Designing an antibody Fv against an Amycolatopsis excisionase family protein

Target, an excisionase family DNA binding protein or one domain of it: MRIATRAGRPAHYTISQAASMLGVGEPRIHRAIRLGTLRAERRNGRLVIPAPALIKLLGRPMVGGAG

Starting Fv: VH: EVQLQQSGAELVKPGASVKLSCTASGFTITDYTIHWVKQRPEKGLEWIGRIDPESGETKYDPKFQDKATITADTSSNTAYLQLSSLTSEDTAVYYCAGQKLVPMNYWGQGTTLTVSS VL: DIQMTQSPASLSASVGETVTITCRASGNIYGLLAWYQQKQGKSPQLLVYNAARLADGVPSRFSGSGSGTQYSLKINSLQPEDFGSYYCQHQSGNSWTFGGGTKLEIK

This is the structural model for those sequences.
């Protein structure tokens, strides 16, 4: 089950989505997961990137609070 | 000290091929995606393509798909750009640039290619 | 693919002035935009990434902003070393796309 954030962002990103967001090819995402520099989870049989892990690499703070 | 060192200037005739090199020092080339960029005199920057040296995966701008071949040799820590069927439109400075997952780019010093009869 | 429209193509300004260069993307690029400076005879140098993050060693008089399809580079209090060419760039897993460039000349 996908858990959306309040701003409409997904709680998890696919490998393809993470690659696009970081401006790299998918092999770079797989490499980062293998080396432990990017945290990943298995969800519904698929490898996905939690939003906090991706946001940490992008350097953007999480938007919090109730609006 | 991290550097991308490019091969020297080339003067070639139309119709020939050329292979330009980009050697990493101070880091292992497989840590980066290597991009190639063209800049003609008085023109802007044009992306040619990229290689992931670890996987060998390449991508090209469609304009360069029949002109350019990008390869890498991890044992020599070097990426290459081969340009075929050269014309005067290929006269330019060619840059290699490294991209890591964290936003940090390194650019080589550029290689001047002159195609003249 | 995403196209980048950069303006102005050229700009004359005096030392001490503040200038703004803009880029418009043909579709949403979600802040995945960089700015480069290129001085005569030199390779490009990264100034800003992810729309607003300064690269290491870049003076704070440079700032980037924008979201969606509209992005800007602002240079406060121009210094002699700031004259040269500027390029915006969008990066994705599929390609790099550069703006057409802005030549910043001393008035």
């Amino acid at each position: 089950m996908r858990i959306a954030t309040r701003a409409g962002r997904p709680a998890h990103y696919t490998i393809s989505q993470a690659a696009s967001m970081l401006g790299v090819g998918e092999p770079r995402i797989h490499r980062a997961i293998r080396l432990g520099t990017l945290r990943a989870e298995r969800r519904n049989g698929r490898l996905v990137i939690p939003a906090p892990a991706l946001i940490k690499l992008l350097g953007r703070p999480m938007v919090g609070g109730a609006g | 000290e991290v550097q991308l060192q490019q091969s020297g200037a080339e003067l070639v005739k139309p119709g020939a091929s050329v292979k330009l090199s980009c050697t990493a020092s101070g880091f292992t080339i497989t840590d980066y995606t290597i991009h190639w960029v063209k800049q003609r005199p008085e023109k802007g920057l044009e992306w040619i393509g990229r290689i992931d040296p670890e996987s060998g995966e390449t991508k090209y701008d469609p304009k360069f798909q029949d002109k350019a071949t990008i390869t890498a040799d991890t044992s020599s820590n070097t990426a290459y750009l081969q340009l075929s069927s050269l014309t005067s439109e290929d006269t330019a400075v060619y840059y290699c640039a490294g991209q890591k997952l964290v936003p940090m780019n390194y650019w080589g010093q550029g290689t001047t290619l002159t195609v003249s009869s | 693919d995403i196209q980048m429209t950069q303006s102005p193509a050229s700009l004359s300004a005096s030392v001490g002035e503040t200038v703004t260069i803009t880029c418009r993307a043909s579709g949403n690029i979600y802040g995945l935009l960089a700015w480069y400076q290129q001085k005569q005879g030199k390779s490009p140098q990264l100034l800003v990434y992810n729309a607003a993050r300064l690269a290491d060693g870049v003076p704070s008089r440079f700032s980037g902003s924008g979201s969606g399809t509209q992005y800007s580079l602002k240079i406060n209090s121009l210094q002699p070393e700031d004259f040269g060419s500027y390029y915006c760039q969008h990066q994705s897993g599929n390609s790099w796309t550069f703006g057409g460039g802005t030549k910043l000349e001393i008035k």

The site includes helical target residues from Ser16 to Arg34 and around Leu57 and Leu58, plus nearby loops. The binder's heavy chain (HC) sets acidic side chains against target Arg28, Arg31 and Arg34, while its light chain (LC) meets Met21, Leu58 and Gly59. Binder residues are tagged HC or LC, and untagged residues are the target's. Numbering is sequential along each chain.

Nothing here is measured in a lab: both structures and outcomes are computed. Each variant is built from and compared with the reference, the best design so far.

LC Ser92, in CDR-L3, grazes Ser20, Gly23 and Val24. What does LC S92E do to predicted affinity?

Result: Lowers it. The complex cannot be modelled reliably, but a negative charge may be poorly accommodated beside these uncharged residues.

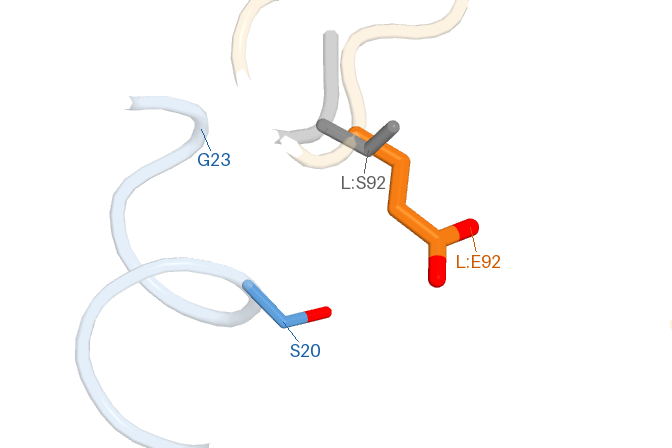
LC S92E is overlaid on the reference pose near Ser20 and Gly23, with the old side chain gray, the new one orange and target residues blue. Throughout, dashed lines are the polar contacts of just the one model drawn; the text counts only contacts that most of the models share.

HC Asp52, in CDR-H2, forms a salt bridge with Arg28. Is HC D52Y, combined with LC S92N, enhancing, neutral or detrimental?

Result: Detrimental to predicted binding, with no dependable pose. Losing the charge that pairs with Arg28 is a plausible cause, though the substitutions are not separated.

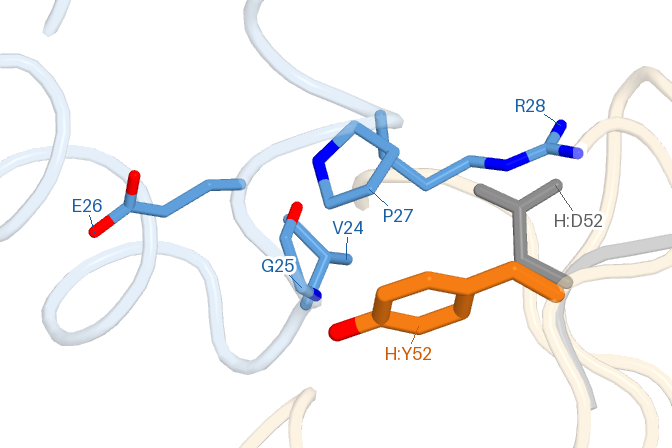
HC D52Y is overlaid on the reference pose beside Pro27 and Arg28.

LC Tyr30, in CDR-L1, has no consistent target contact. What's the verdict on LC Y30R with LC S92N?

Result: Neutral, with predicted binding about unchanged, so the starting design remains the reference. The pose moves, LC Arg30 finds no steady partner and LC Asn92 only brushes Ser20 and Gly23. Tolerance of asparagine here points toward HC D52Y as the previous variant's problem.

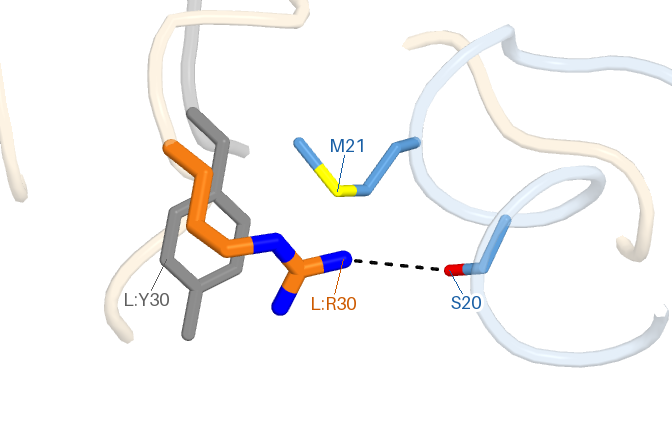
LC Y30R is shown with Ser20 and Met21.

HC Arg50 grazes Gly25, HC Ser55 rests on Pro27, and HC Leu101 in CDR-H3 lies against Leu22 and Leu57. Do HC R50K, S55Y and L101F, with LC S92T, reduce predicted affinity?

Result: Yes, it seems to decrease, and the pose is uncertain. The aromatic rings may crowd the interface, but no single substitution can be blamed.

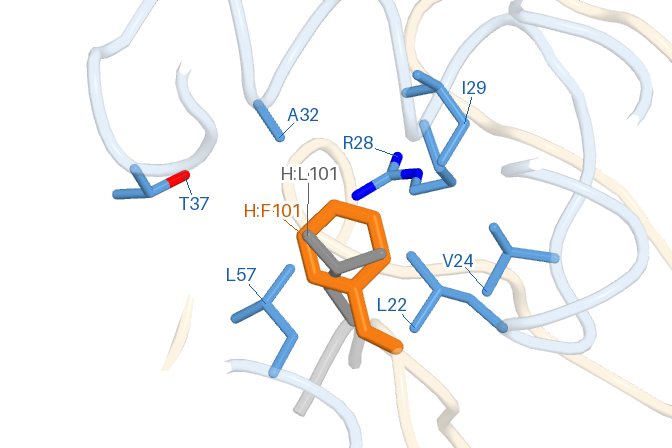
HC L101F is overlaid on the reference pose among Leu22, Val24 and Leu57.

LC Gly93, next to LC Ser92, lightly touches Ala19, Ser20 and Gly23 through Gly25. What do LC S92N and G93K do to predicted affinity?

Result: Raise it, and both enter the reference. In a shifted pose, LC Lys93 hydrogen-bonds to Ser16, lies against Ala19 and forms a salt bridge with Glu26. Lysine's reach and positive charge probably explain the gain, since LC Asn92 still makes only glancing contact, though lysine is not tested alone.

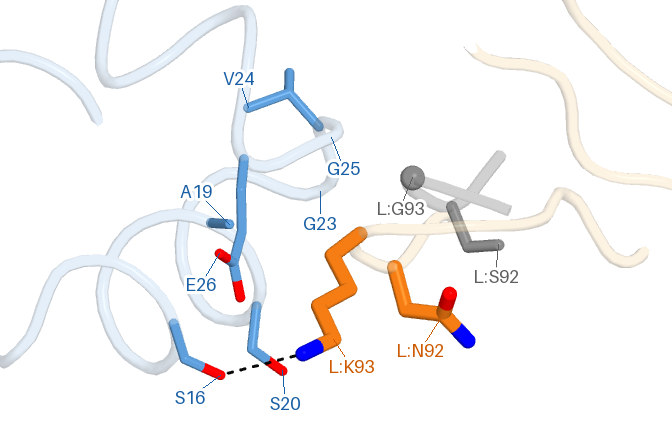
LC G93K and S92N are shown with Ser16, Ala19, Ser20 and Glu26.

HC Leu101 now sits against Leu22, Val24 and Leu57, while LC Lys93 engages Ser16, Ala19 and Glu26. How should HC L101A with LC K93M be classified?

Result: Strongly detrimental to predicted binding, with no reliable pose. Alanine offers less hydrophobic surface and methionine cannot form a salt bridge, so either could be responsible.

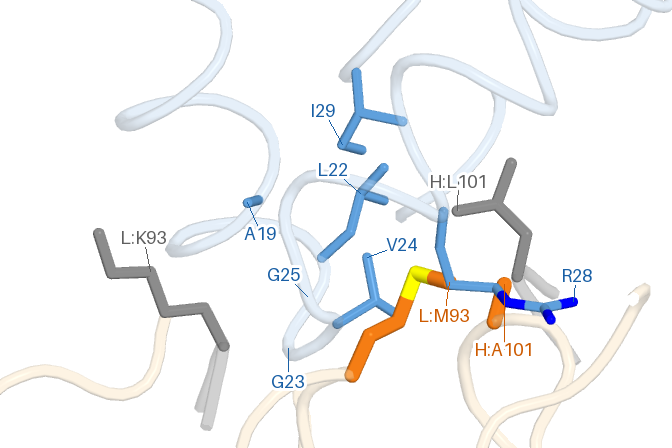
LC K93M and HC L101A are overlaid on the reference pose near Ala19, Leu22 and Val24.

LC Gly31, in CDR-L1, has no steady partner, whereas HC Leu101 has its three hydrophobic neighbours. What's the verdict on HC L101R with LC G31Y?

Result: Unfavourable, with much weaker predicted binding and an unresolved pose. Burying a charge among leucines and valine is probably costly, although the tyrosine may contribute.

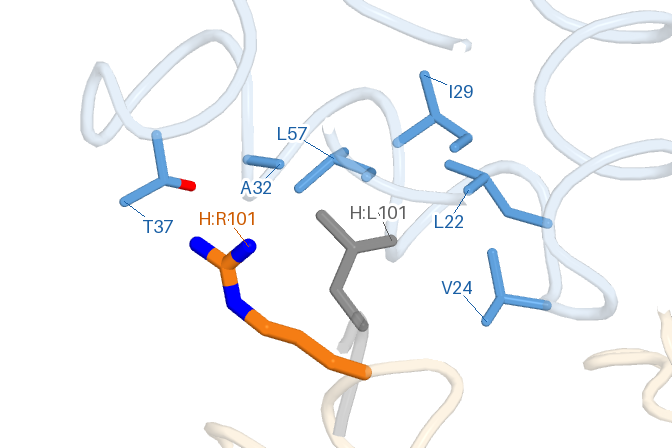
HC L101R is overlaid on the reference pose among Leu22, Val24 and Leu57.

LC Leu32, in CDR-L1, rests against Met21. Does LC L32Y reduce predicted affinity?

Result: No, it seems to increase, and this variant becomes the reference. The pose adjusts, LC Tyr32 reaches both Met21 and Leu58, and LC Gln91 settles against Gly23. The larger ring appears to cover more of this nonpolar surface.

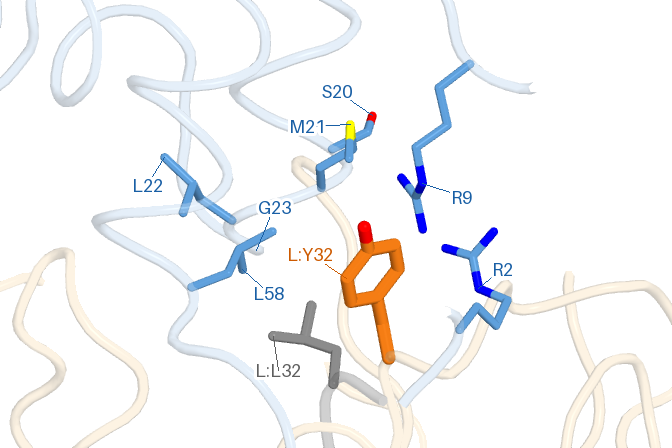
LC L32Y is shown with Ser20, Met21 and Leu58.

LC Gly31 still lacks a lasting contact. What does LC G31D do to predicted affinity?

Result: Nothing meaningful, and the substitution is not kept. The aspartate finds no steady partner either, which may explain the lack of effect. Elsewhere, LC Lys93 loses its packing against Ser20.

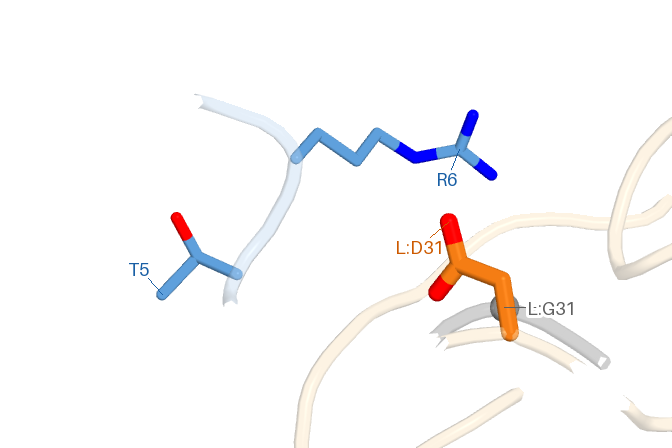
LC G31D is shown near Thr5 and Arg6, with the reference binder overlaid on the new pose.

LC Gln91, in CDR-L3, lies against Gly23. Is LC Q91E enhancing, neutral or detrimental?

Result: Strongly detrimental to predicted binding, leaving no trustworthy pose. Glutamate has nearly the shape of glutamine, so the likely trouble is an unpaired negative charge against the target's backbone.

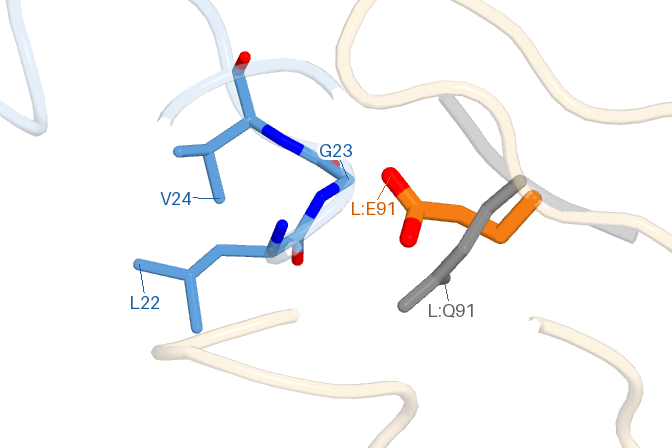
LC Q91E is overlaid on the reference pose beside Leu22, Gly23 and Val24.

HC Ser55 contacts Pro27, and LC Lys93 contacts Ser16, Ala19, Ser20 and Glu26. What's the verdict on HC S55D with LC K93F?

Result: Unfavourable, with far weaker predicted binding and no clear placement. Phenylalanine cannot supply lysine's polar bonds. Both variants that remove this lysine fare badly, suggesting that it matters, but each carries a second substitution.

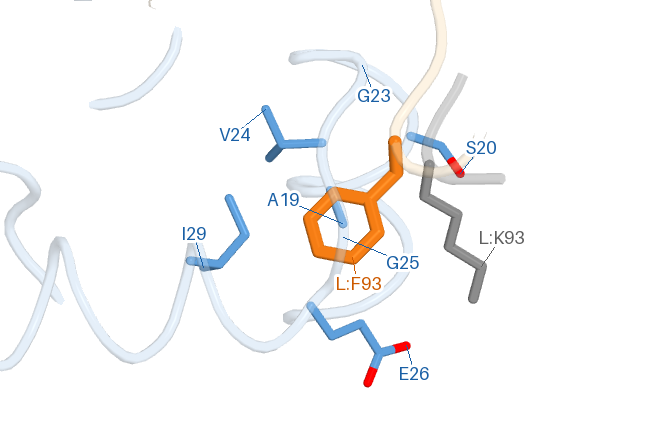
LC K93F is overlaid on the reference pose near Ala19, Ser20 and Glu26.

HC Ser55 sits on Pro27, while LC Tyr32 spans Met21 and Leu58. Do HC S55K and LC Y32S reduce predicted affinity?

Result: Yes, it seems to fall sharply. In the altered pose, HC Lys55 still meets Pro27, but LC Ser32 merely skims Met21. The missing ring is the likelier cause, though its effect is not isolated.

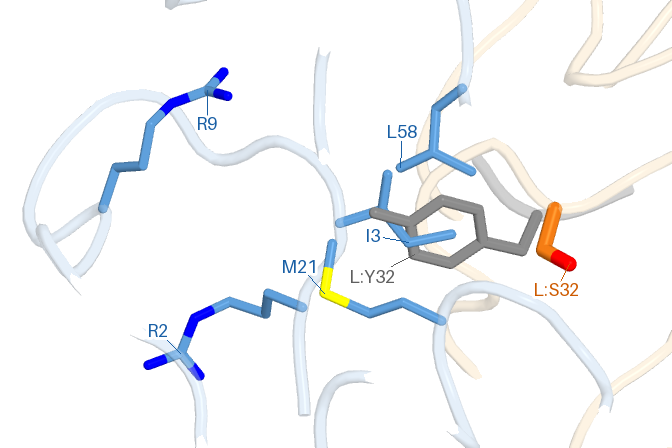
LC Y32S is shown with Met21 and Leu58.

In CDR-H2, HC Asp52 lies against Arg28 and pairs with its charge, while HC Glu57 rests on Pro27. What do HC D52Q and E57Y do to predicted affinity?

Result: Lower it greatly, with no convincing pose. Removing two acids beside an arginine-rich helix probably spoils the charge match, and tyrosine's bulk may add to the cost.

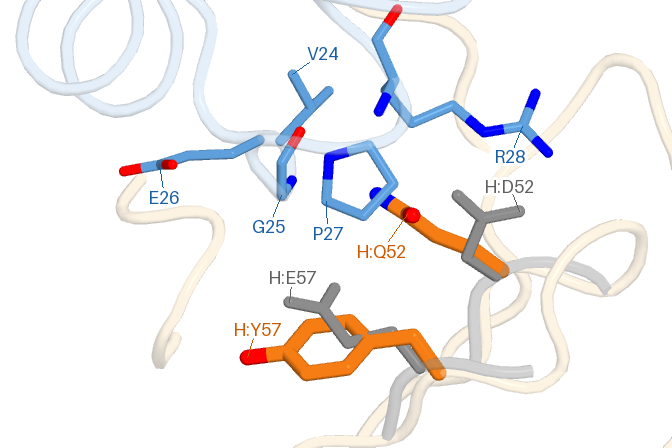
HC D52Q and E57Y are overlaid on the reference pose near Pro27 and Arg28.

HC Thr33 in CDR-H1 grazes Arg28, LC Gln91 meets Gly23, and HC Thr58 and LC Gly31 have no steady contacts. How should HC T33Q and T58I, with LC G31D and Q91Y, be classified?

Result: Strongly enhancing for predicted binding, and all four enter the reference. HC Gln33 lies against Val24 and Arg28 and hydrogen-bonds to the Gly25 backbone. LC Tyr91 covers Leu22 and Gly23, LC Asp31 forms a salt bridge with Arg6, and HC Ile58 has no stable contact. HC Leu101 also gains Arg28 and Ala32 and HC Val102 gains Leu57, while HC Glu54 loses its packing against Arg31.

The larger neutral side chains plausibly fill space around the Gly23 loop, but credit cannot be divided. LC G31D was neutral alone, so its salt bridge seems to depend on the accompanying changes.

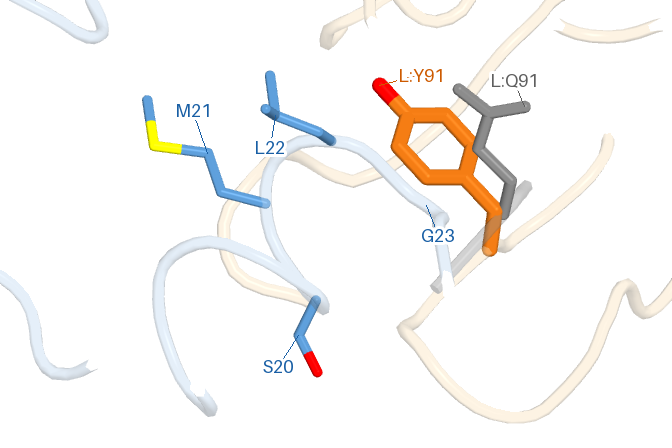
LC Q91Y is shown with Ser20, Met21, Leu22 and Gly23.

HC Lys100, in CDR-H3, makes light contact with Val24. What's the verdict on HC K100Q?

Result: Unfavourable, with much weaker predicted binding. Glutamine brushes Val24 just as lightly, so direct contacts do not explain the drop. HC Leu101 loses Arg28 and HC Pro103 loses Leu22, hinting that the lysine helps shape the loop.

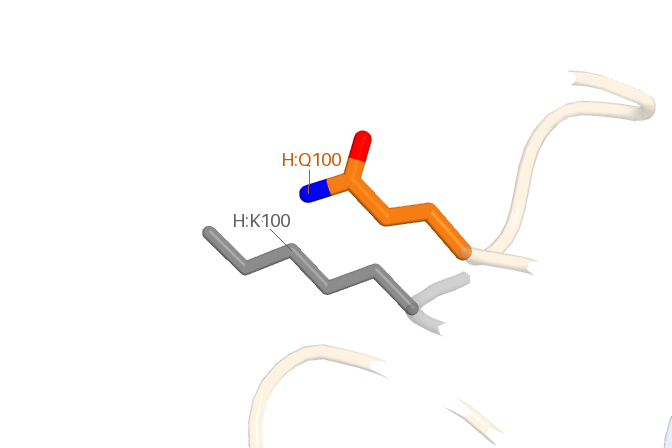
HC K100Q is shown with no target residue close enough to draw.

LC Tyr32 now rests on Ser20 and Met21. LC Arg53, in CDR-L2, hydrogen-bonds to the backbone of Leu58 and Gly59 and lies against Leu58 and Pro61. Do LC Y32S and R53K reduce predicted affinity?

Result: Yes, it seems to decrease. The pose shifts, LC Ser32 hydrogen-bonds to the Met21 backbone, and LC Lys53 hardly reaches Leu58. HC Leu101 loses Arg28 and Ala32, and LC Tyr49 loses its bond to the Leu58 backbone. Giving up either the ring or arginine's multiple hydrogen-bond donors could account for the decline.

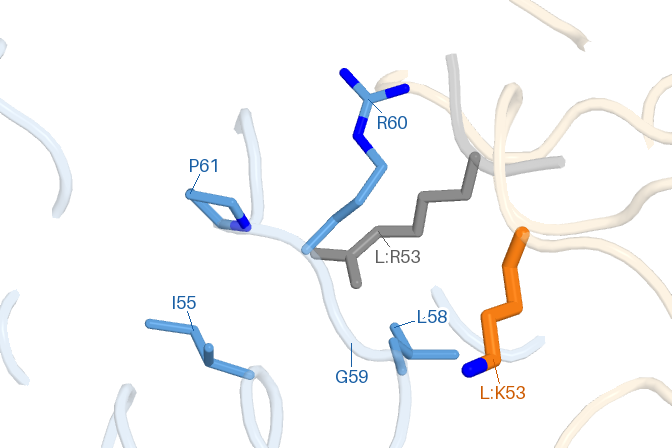
LC R53K is shown with Leu58, Gly59 and Pro61.

The best design overall carries HC T33Q and T58I with LC G31D, L32Y, Q91Y, S92N and G93K. It is predicted to bind far better than the start, with a confidently modelled interface.

Final Fv: VH: EVQLQQSGAELVKPGASVKLSCTASGFTITDYQIHWVKQRPEKGLEWIGRIDPESGEIKYDPKFQDKATITADTSSNTAYLQLSSLTSEDTAVYYCAGQKLVPMNYWGQGTTLTVSS VL: DIQMTQSPASLSASVGETVTITCRASGNIYDYLAWYQQKQGKSPQLLVYNAARLADGVPSRFSGSGSGTQYSLKINSLQPEDFGSYYCQHYNKNSWTFGGGTKLEIK

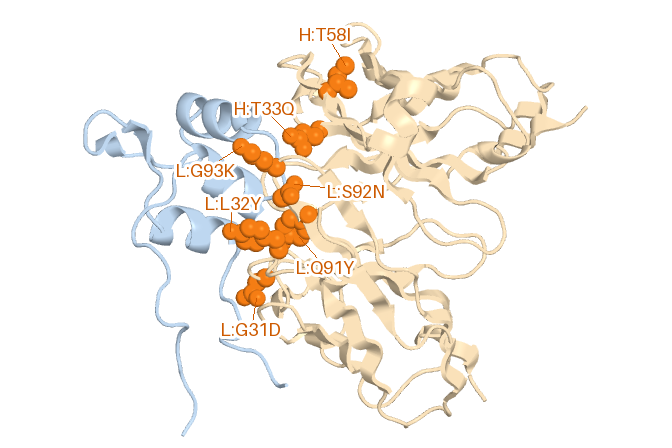
The final complex is shown with the target pale blue, the binder pale orange and side chains that differ from the start as orange spheres.

What does this target want from a binder? The predictions favour matched charges around a snug, uncharged centre. Acids at HC 31, 52 and 54 face Arg28, Arg31 and Arg34, lysine at LC 93 reaches Glu26, and aspartate at LC 31 can pair with Arg6. In the centre, they favour leucine at HC 101 against Leu22 and Leu57, tyrosines at LC 32 and 91 along Ser20 to Gly23, and glutamine at HC 33 beside Gly25. Arginine at LC 53 holds the backbone at Leu58 and Gly59, and lysine at HC 100 is preferred despite scant contact.

Single substitutions argue against glutamate at LC 91 or 92 and glutamine at HC 100. With less certainty, because the evidence comes from combinations, the predictions also disfavour removing the charge at HC 52 or LC 93, shrinking LC Tyr32, or making HC 101 small, aromatic or positively charged.